The target is a helix-turn-helix transcriptional regulator from Bacillaceae, possibly a single domain of it.

Target sequence: MECYVNTWIDKRGYKKKWLADQLGVSDNVFSRWVNGRSIPSLENALRLAAILECRVEDLWKLSK

Starting nanobody (VHH), numbered sequentially along the chain: QVQLAESGGGLVQAGGSLRLSCAASGRTDSIFLMGWFRQAPGKERDFVAGIGVKTGSTYYADSVKGRFTITRDNYKNTLYLQMDSLKPEDTAVYYCKGIEYFPDRLSTSIVWGQGTLVTVSS

Modelled complex:
Amino acid sequence: MECYVNTWIDKRGYKKKWLADQLGVSDNVFSRWVNGRSIPSLENALRLAAILECRVEDLWKLSK
Amino acid sequence: QVQLAESGGGLVQAGGSLRLSCAASGRTDSIFLMGWFRQAPGKERDFVAGIGVKTGSTYYADSVKGRFTITRDNYKNTLYLQMDSLKPEDTAVYYCKGIEYFPDRLSTSIVWGQGTLVTVSS
């Protein structure tokens, strides 16, 4: 599983701390998603994709 | 269904101020995040400011930090953008954005207003 959340955050001009707050998760939980140490719930993945104006499959891709 | 309508755009001299409004109507209880974006001619739509509907927490693009203030009136369901110390570079169409989440369907929706033009002359 490859994670592209940082790429999209930078592209859209957001801060990780603010995004974590809007999703109702801690900075640590959000950082673990971004670093590939955990995967968000489907709900949080959908909400994050909506904020970033992309698809969930743009943020997390299966490795080949 | 949520609808967003912006107002308050216009022509202003550099150094001047404007206040934009975005009235949200319909079933607004699903909105968890609102924000302002802008699009200058020939450019992509850029983030300006955002506010969490329940948290009240705000975030600003670096280019507007200290000059623009986003607020929301929960009573009127209206989002505001106070724009001070305006520069010609702030000339753009300004859009209001709302993001909805529907937990019973596990779905999201993005709602945009029609936009309001702000022109800052030198």
């Amino acid at each position: 599983m490859e994670c592209y959340v940082n790429t999209w955050i930078d592209k859209r001009g957001y801060k990780k701390k603010w995004l974590a707050d809007q999703l109702g998760v801690s900075d640590n939980v959000f950082s673990r998603w971004v670093n590939g140490r955990s995967i968000p719930s489907l709900e949080n993945a959908l909400r994050l994709a909506a904020i970033l104006e992309c698809r969930v499959e743009d943020l997390w891709k299966l490795s080949k | 269904q949520v609808q967003l309508a912006e107002s308050g755009g216009g022509l202003v001299q550099a150094g001047g101020s404007l206040r934009l409004s975005c009235a949200a109507s319909g079933r607004t209880d699903s909105i968890f995040l609102m924000g302002w974006f802008r699009q200058a001619p020939g450019k992509e739509r850029d983030f300006v400011a955002g506010i969490g509907v329940k948290t009240g927490s705000t975030y600003y693009a670096d280019s507007v930090k200290g000059r623009f203030t986003i607020t929301r009136d929960n009573y009127k369901n209206t989002l505001y953008l106070q724009m001070d110390s305006l520069k010609p570079e702030d000339t753009a169409v300004y859009y209001c954005k709302g993001i909805e989440y529907f937990p019973d369907r596990l779905s999201t929706s993005i709602v945009w207003g029609q936009g309001t033009l702000v022109t800052v002359s030198s």

Every structure and every effect on binding described here comes from computation, not from measurement.

Step 1 is S57T in CDR2, and predicted binding is unchanged. In the starting design, which serves as the reference, Ser57 hydrogen-bonds to target Trp18 and Gln22 and also makes a backbone hydrogen bond to Trp18. Threonine keeps the hydroxyl and adds a methyl group, but its modelled pose is too uncertain to show whether those bonds survive. Serine stays.

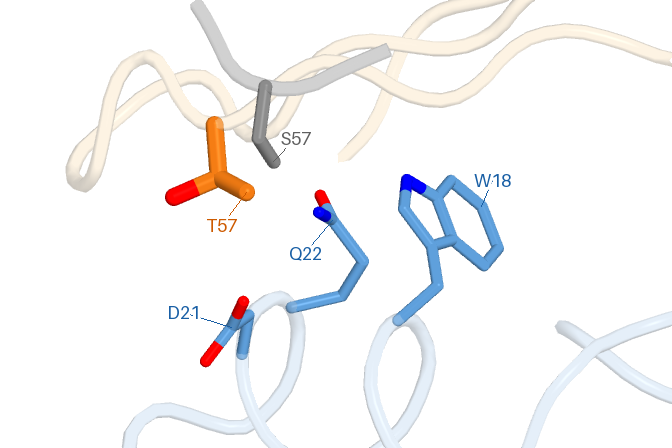
S57T near target Trp18, Asp21 and Gln22, with the old side chain in gray, the new one in orange and target residues in blue. Only one of the repeated predictions is pictured each time, with dashes for its possible hydrogen bonds; some don't hold up in repeat predictions, and the text doesn't count them.

Step 2, T108K in CDR3, gives a predicted loss. Binder Thr108 rests against target Leu46 and Ala50, a nonpolar patch of helix. The lysine variant cannot be placed reliably, so it is only an inference that a long, charged side chain suits this patch poorly. The substitution is dropped.

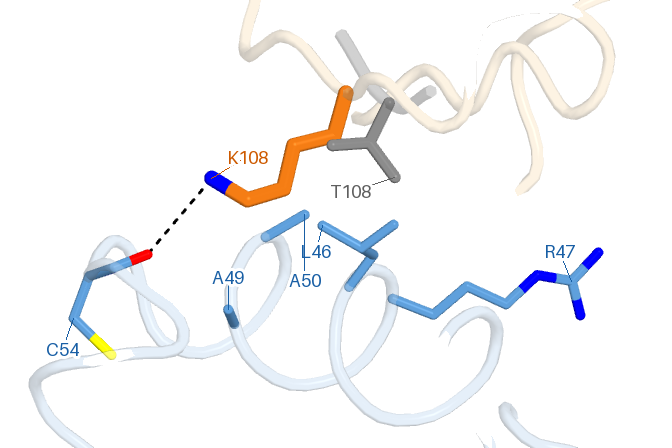
T108K beside target Leu46, Arg47, Ala49, Ala50 and Cys54.

Step 3 tries T108R, which underperforms in silico. No dependable pose shows what replaces the threonine's contacts with target Leu46 and Ala50. Arginine shares lysine's length and positive charge, and either property could be unwelcome on a nonpolar surface close to target Arg47. Thr108 is kept.

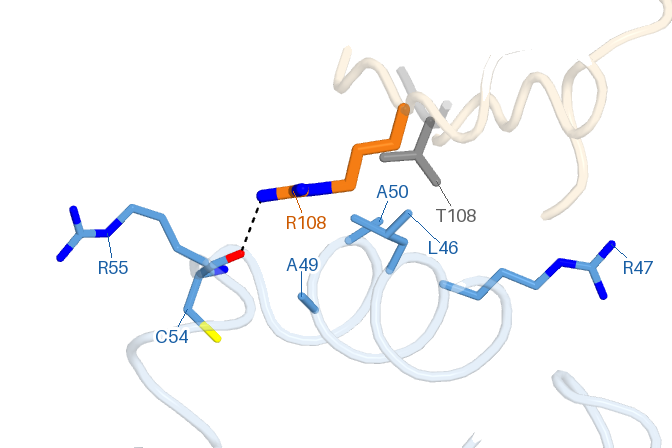
T108R with target residues including Leu46, Arg47, Ala50 and Arg55.

In step 4, Y59N in CDR2 is predicted to be tolerated, with no real change. Binder Tyr59 lies against target Tyr14, Lys15 and Trp18 and hydrogen-bonds to the backbone of Gly13. The smaller asparagine retains only the Lys15 and Trp18 contacts, which suggests that the ring and its hydrogen bond bring little net benefit. The reference stays as it is.

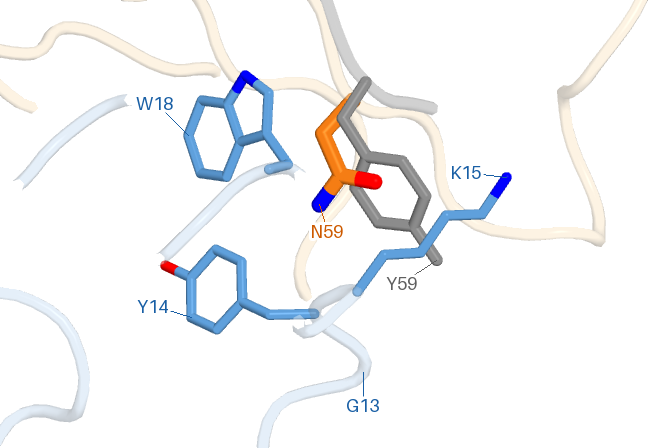
Y59N among target Gly13, Tyr14, Lys15 and Trp18.

With F32Y in CDR1, step 5, computed binding goes down. Binder Phe32 sits against target Arg47 and Ile51, while the tyrosine variant has no trustworthy pose. The only difference is a hydroxyl, which may lack room or a hydrogen-bonding partner there. Phenylalanine remains.

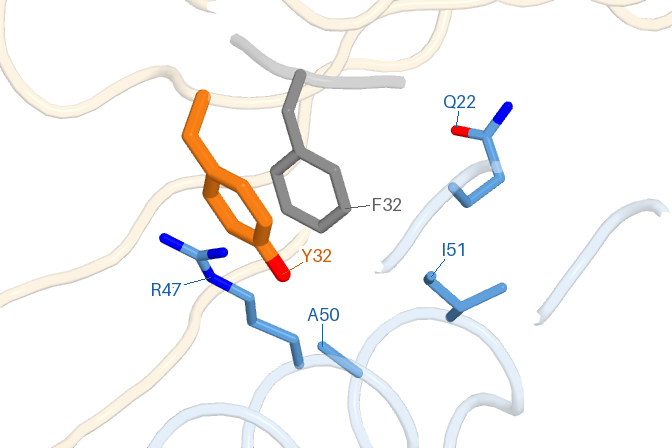
F32Y near target Gln22, Arg47, Ala50 and Ile51.

Step 6, S57M, leaves predicted binding about the same. The serine's hydrogen bonds to target Trp18 and Gln22 give way to methionine packing against target Asp21. Either the new contact compensates or those bonds contribute little, and the substitution is not adopted.

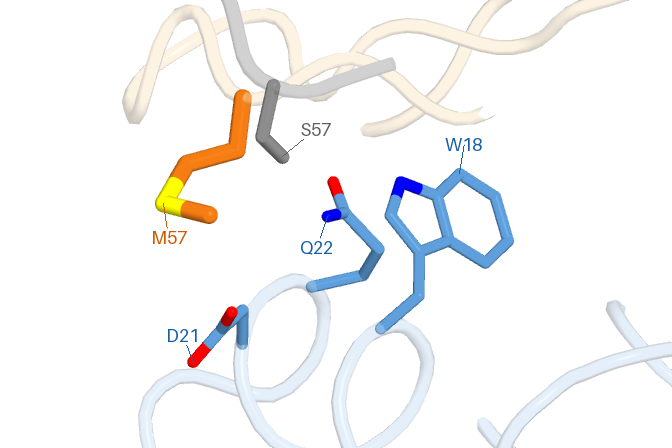
S57M alongside target Trp18, Asp21 and Gln22.

Step 7 combines L33V + Y59L, and predicted binding is greatly improved. In CDR1, Leu33 touches target Trp18, Gln22 and Ile51, and the shorter valine keeps the first two. In CDR2, Leu59 gives up the tyrosine's hydrogen bond to target Gly13 but still meets Tyr14, Lys15 and Trp18. Binder Ile110 also gains a contact with target Glu53. Smaller aliphatic side chains may fit more comfortably around the target's Trp18, although this step cannot divide the credit between them. The double variant becomes the reference.

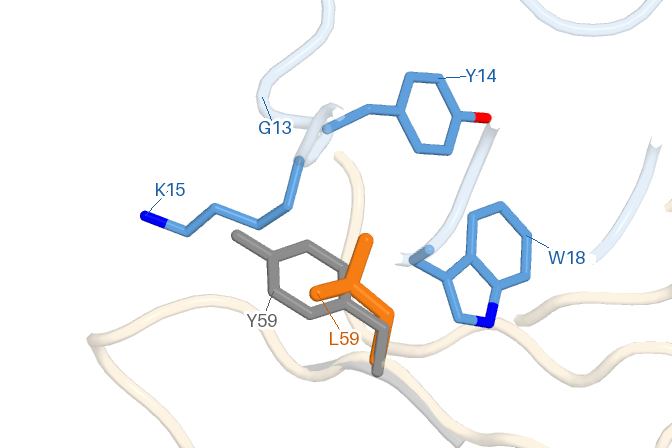
Y59L among target Gly13, Tyr14, Lys15 and Trp18.

Step 8, I99L in CDR3, is predicted to be damaging. Both isomers contact target Ala50 and Ile51, so the contacts do not explain the difference. One possibility is that this position prefers a side chain branched at the beta carbon, next to the backbone. Leucine is not kept.

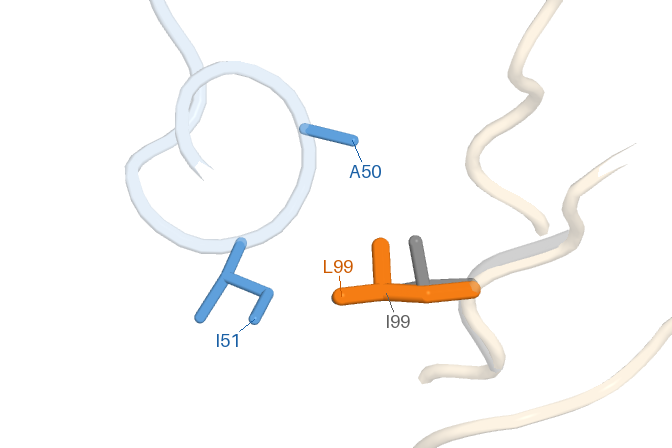
I99L facing target Ala50 and Ile51.

Step 9 makes L59Y + D104E and produces a large predicted loss. The restored Tyr59 recovers its hydrogen bond to the backbone of target Gly13 and touches Tyr14, Lys15 and Trp18, as leucine does. Binder position 104, in CDR3, has no lasting contact with the target as either aspartate or glutamate. Suspicion therefore falls on position 59, though the pair does not isolate it. Both substitutions are discarded.

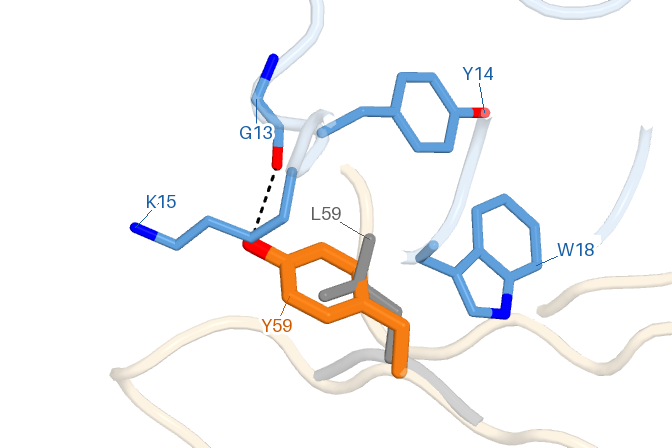
L59Y with target Gly13, Tyr14, Lys15 and Trp18.

In step 10, G52Y + T108V sharply reduces predicted binding. Gly52 in CDR2 only grazes target Trp18 and Gln22, and binder Thr108 covers target Leu46 and Ala50. The variant's placement is too uncertain to assign new contacts. An aromatic ring in place of glycine could crowd the interface or distort the loop, but the valine may also contribute. Neither is carried forward.

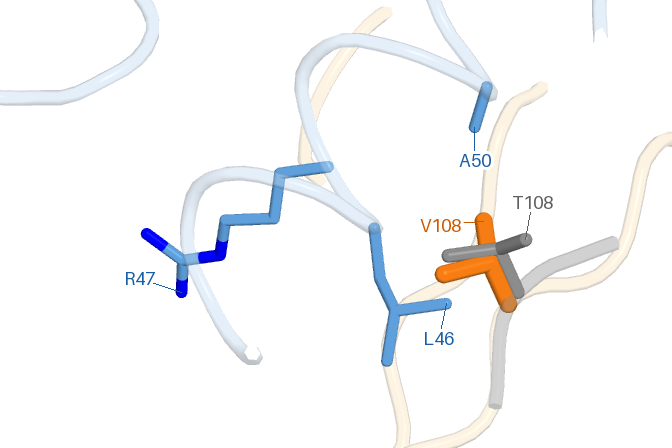
T108V beside target Leu46, Arg47 and Ala50.

Step 11, V33L + T108V, underperforms in silico by a wide margin. Leu33 regains target Ile51 in addition to Trp18 and Gln22, while Val108 keeps target Ala50 but exchanges Leu46 for Arg47. Elsewhere, binder Tyr101 gains a hydrogen bond to target Glu43, and binder Leu106 comes to rest against the same residue. Meanwhile, binder Phe32 loses target Arg47, and binder Ile99 loses target Ala50. The pattern suggests a less favorable seating along this helix, which cannot be assigned to either substitution alone. The reference is retained.

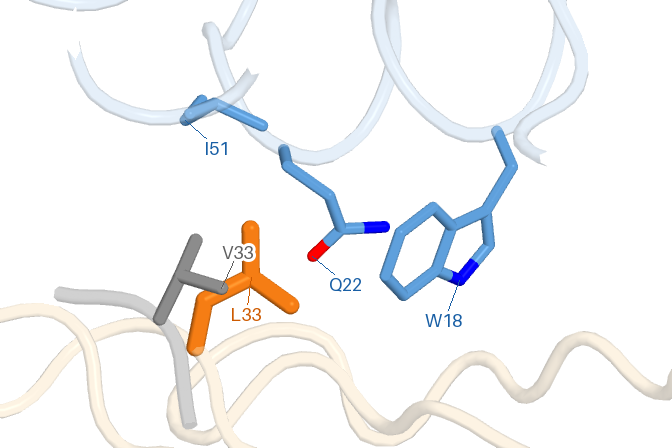
V33L near target Trp18, Gln22 and Ile51.

Step 12 is I99T, and computed binding goes up. Threonine touches target Ala50 and Ile51 just as isoleucine does, so the contacts give no direct reason. It keeps the beta branch that leucine lacks while being smaller and more polar, and a preference for a compact, beta-branched residue would fit all three. Thr99 joins Val33 and Leu59 in the reference.

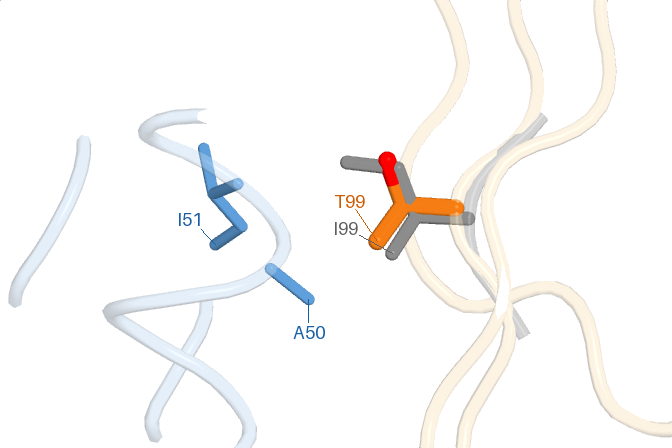
I99T facing target Ala50 and Ile51.

Step 13 applies S57T to this reference, with predicted binding essentially unchanged. Threonine preserves the serine's backbone hydrogen bond to target Trp18 and its hydrogen bond to Gln22, and adds one to Asp21. Binder Thr55 also picks up a contact with that aspartate. The added polar interaction may only repay the cost of displacing water. Ser57 stays.

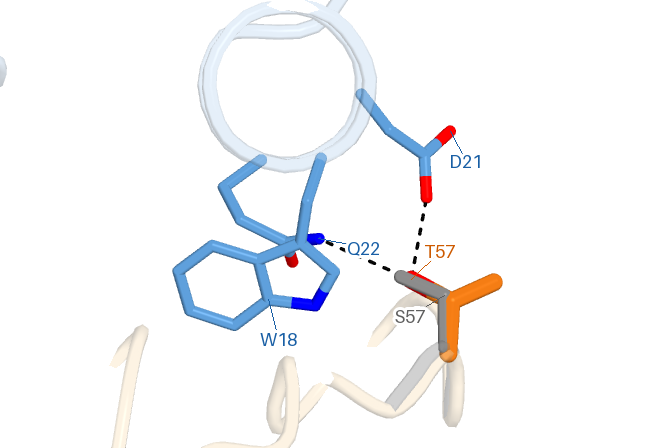
S57T alongside target Trp18, Asp21 and Gln22.

Step 14 pairs S57T + L59Y and is predicted to be strongly damaging. Thr57 keeps the serine's bonds and adds hydrogen bonds to target Trp18 and Asp21. Tyr59 keeps the leucine's packing partners and bonds to the backbone of target Gly13. Since S57T alone is neutral on the same reference, tyrosine is the likely cause, and the richer hydrogen bonding does not rescue it. The pair is rejected.

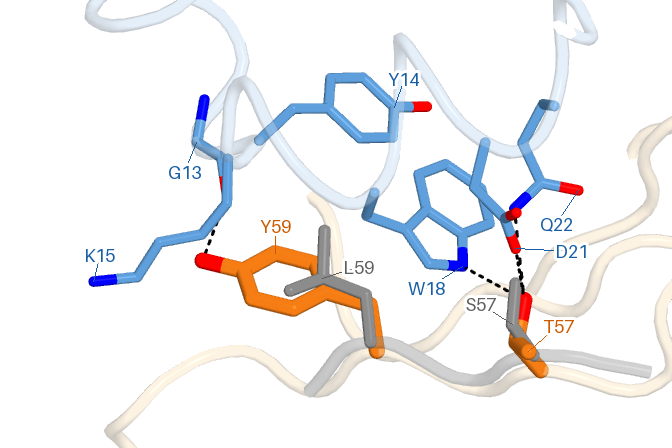
S57T + L59Y with target Gly13, Tyr14, Lys15, Trp18, Asp21 and Gln22.

For T58A in CDR2, step 15, computed binding holds level. Threonine and alanine both merely brush target Trp18. The neighboring binder Ser57 loses its hydrogen bond to target Gln22 at no evident cost, another sign that this bond matters little. The reference keeps Thr58.

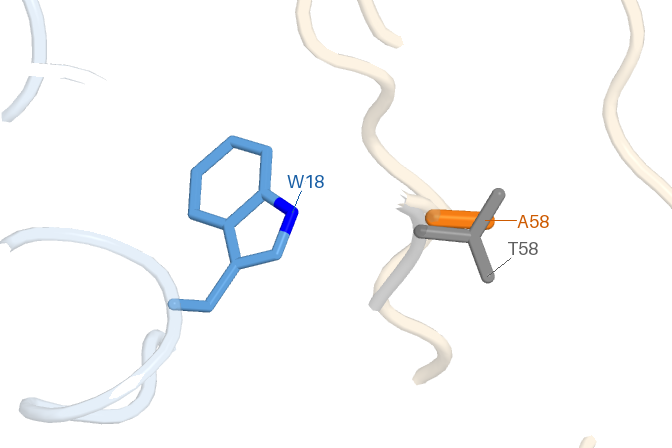
T58A next to target Trp18.

Step 16, G52D, brings a large predicted loss. Glycine makes only glancing contact with target Trp18 and Gln22, and the aspartate variant yields no reliable pose. Repulsion from target Asp21 is conceivable, but a lack of space or a need for glycine's backbone flexibility would also fit the tyrosine-containing pair in step 10. Gly52 is retained.

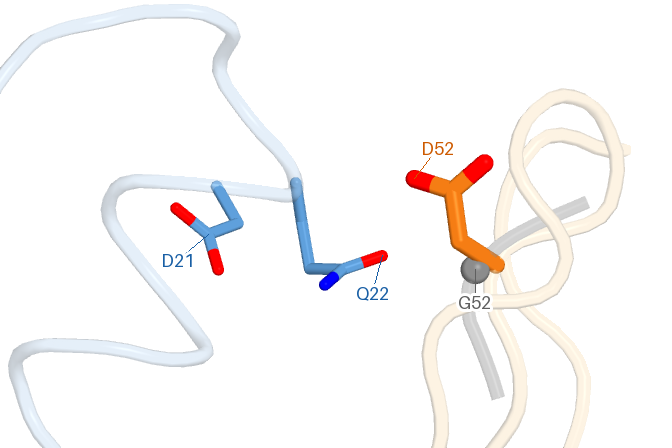
G52D near target Asp21 and Gln22.

Step 17 tests L59Y alone, and predicted binding is greatly reduced. Tyrosine contacts target Tyr14, Lys15 and Trp18 as leucine does, and it also touches Gly13 and hydrogen-bonds to its backbone. This substitution is thus sufficient for a loss like those in steps 9 and 14. The contacts do not reveal why, though the longer, rigid ring may keep the surrounding surfaces from settling together. Leu59 stays.

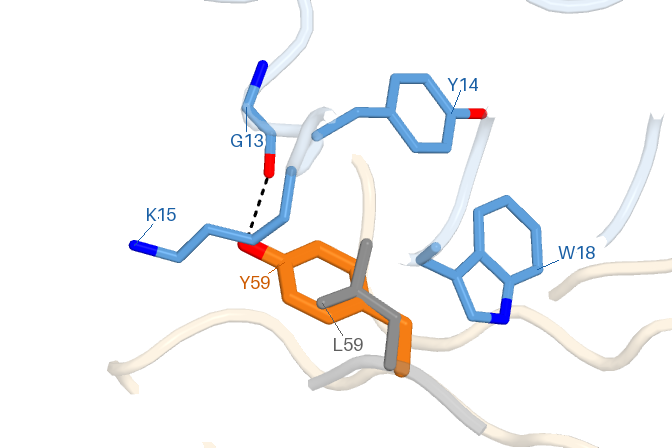
L59Y among target Gly13, Tyr14, Lys15 and Trp18.

In step 18, G50L in CDR2 outperforms the reference in silico. Binder Gly50 scarcely reaches target Trp18, whereas leucine lies against both Tyr14 and Trp18. Binder Lys97 loses its hydrogen bond to the backbone of target Ile51, and binder Thr99 loses its contact with that residue. Filling a gap beside the aromatic rings with a nonpolar side chain appears to outweigh these losses, and Leu50 is adopted.

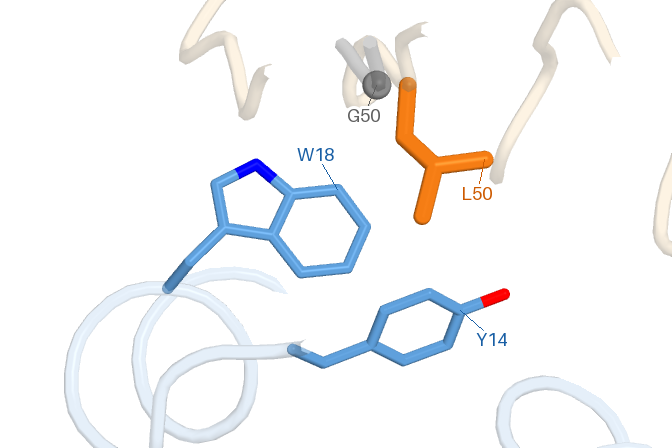
G50L facing target Tyr14 and Trp18.

The best design overall carries L33V + G50L + Y59L + I99T. Its predicted binding is greatly improved over the start, and its interface is modelled with confidence.

Final sequence: QVQLAESGGGLVQAGGSLRLSCAASGRTDSIFVMGWFRQAPGKERDFVALIGVKTGSTLYADSVKGRFTITRDNYKNTLYLQMDSLKPEDTAVYYCKGTEYFPDRLSTSIVWGQGTLVTVSS

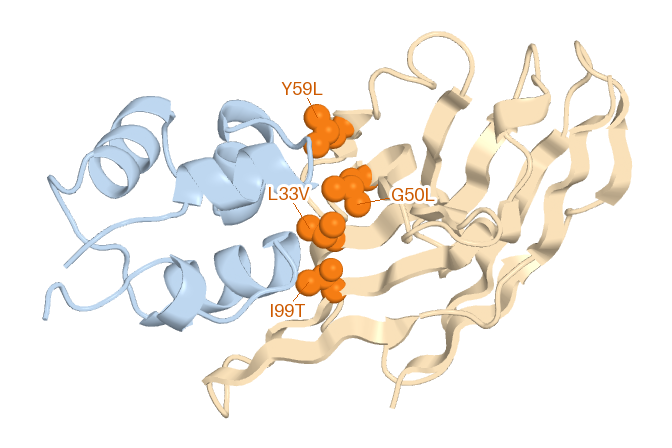
The whole final complex, with the target in pale blue, the binder in pale orange and the side chains that differ from the start as orange spheres.

The predictions favor a binder that surrounds the target's Tyr14 and Trp18 with well-fitted nonpolar side chains. Leucines at binder positions 50 and 59 have the clearest support. Framework Phe47 also contacts target Tyr14, and binder Val33 meets target Trp18, Gln22 and Ile51 in the final model, although the valine's own contribution is never isolated. Nearby, binder position 52 is best left as glycine. Binder Thr55 and Ser57 hydrogen-bond to target Gln22, but position 57 accepts threonine or methionine with little predicted effect.

Along the target helix from Glu43 to Ile51, the predictions favor phenylalanine at binder position 32, against target Arg47 and Ile51, and compact threonines at 99 and 108, around target Ala50. Binder Tyr101 lies on target Glu43 and Arg47. Target Glu53 forms salt bridges with binder Arg45 and Lys97 and touches binder Ile110. None of these last four binder positions is probed by substitution.

The changes to avoid, on these predictions, are tyrosine at 32 or 59, aspartate and probably bulky residues at 52, leucine at 99, and lysine or arginine at 108. Extra hydrogen bonds are a poor guide on this surface, where the predicted gains seem to follow side-chain size and shape.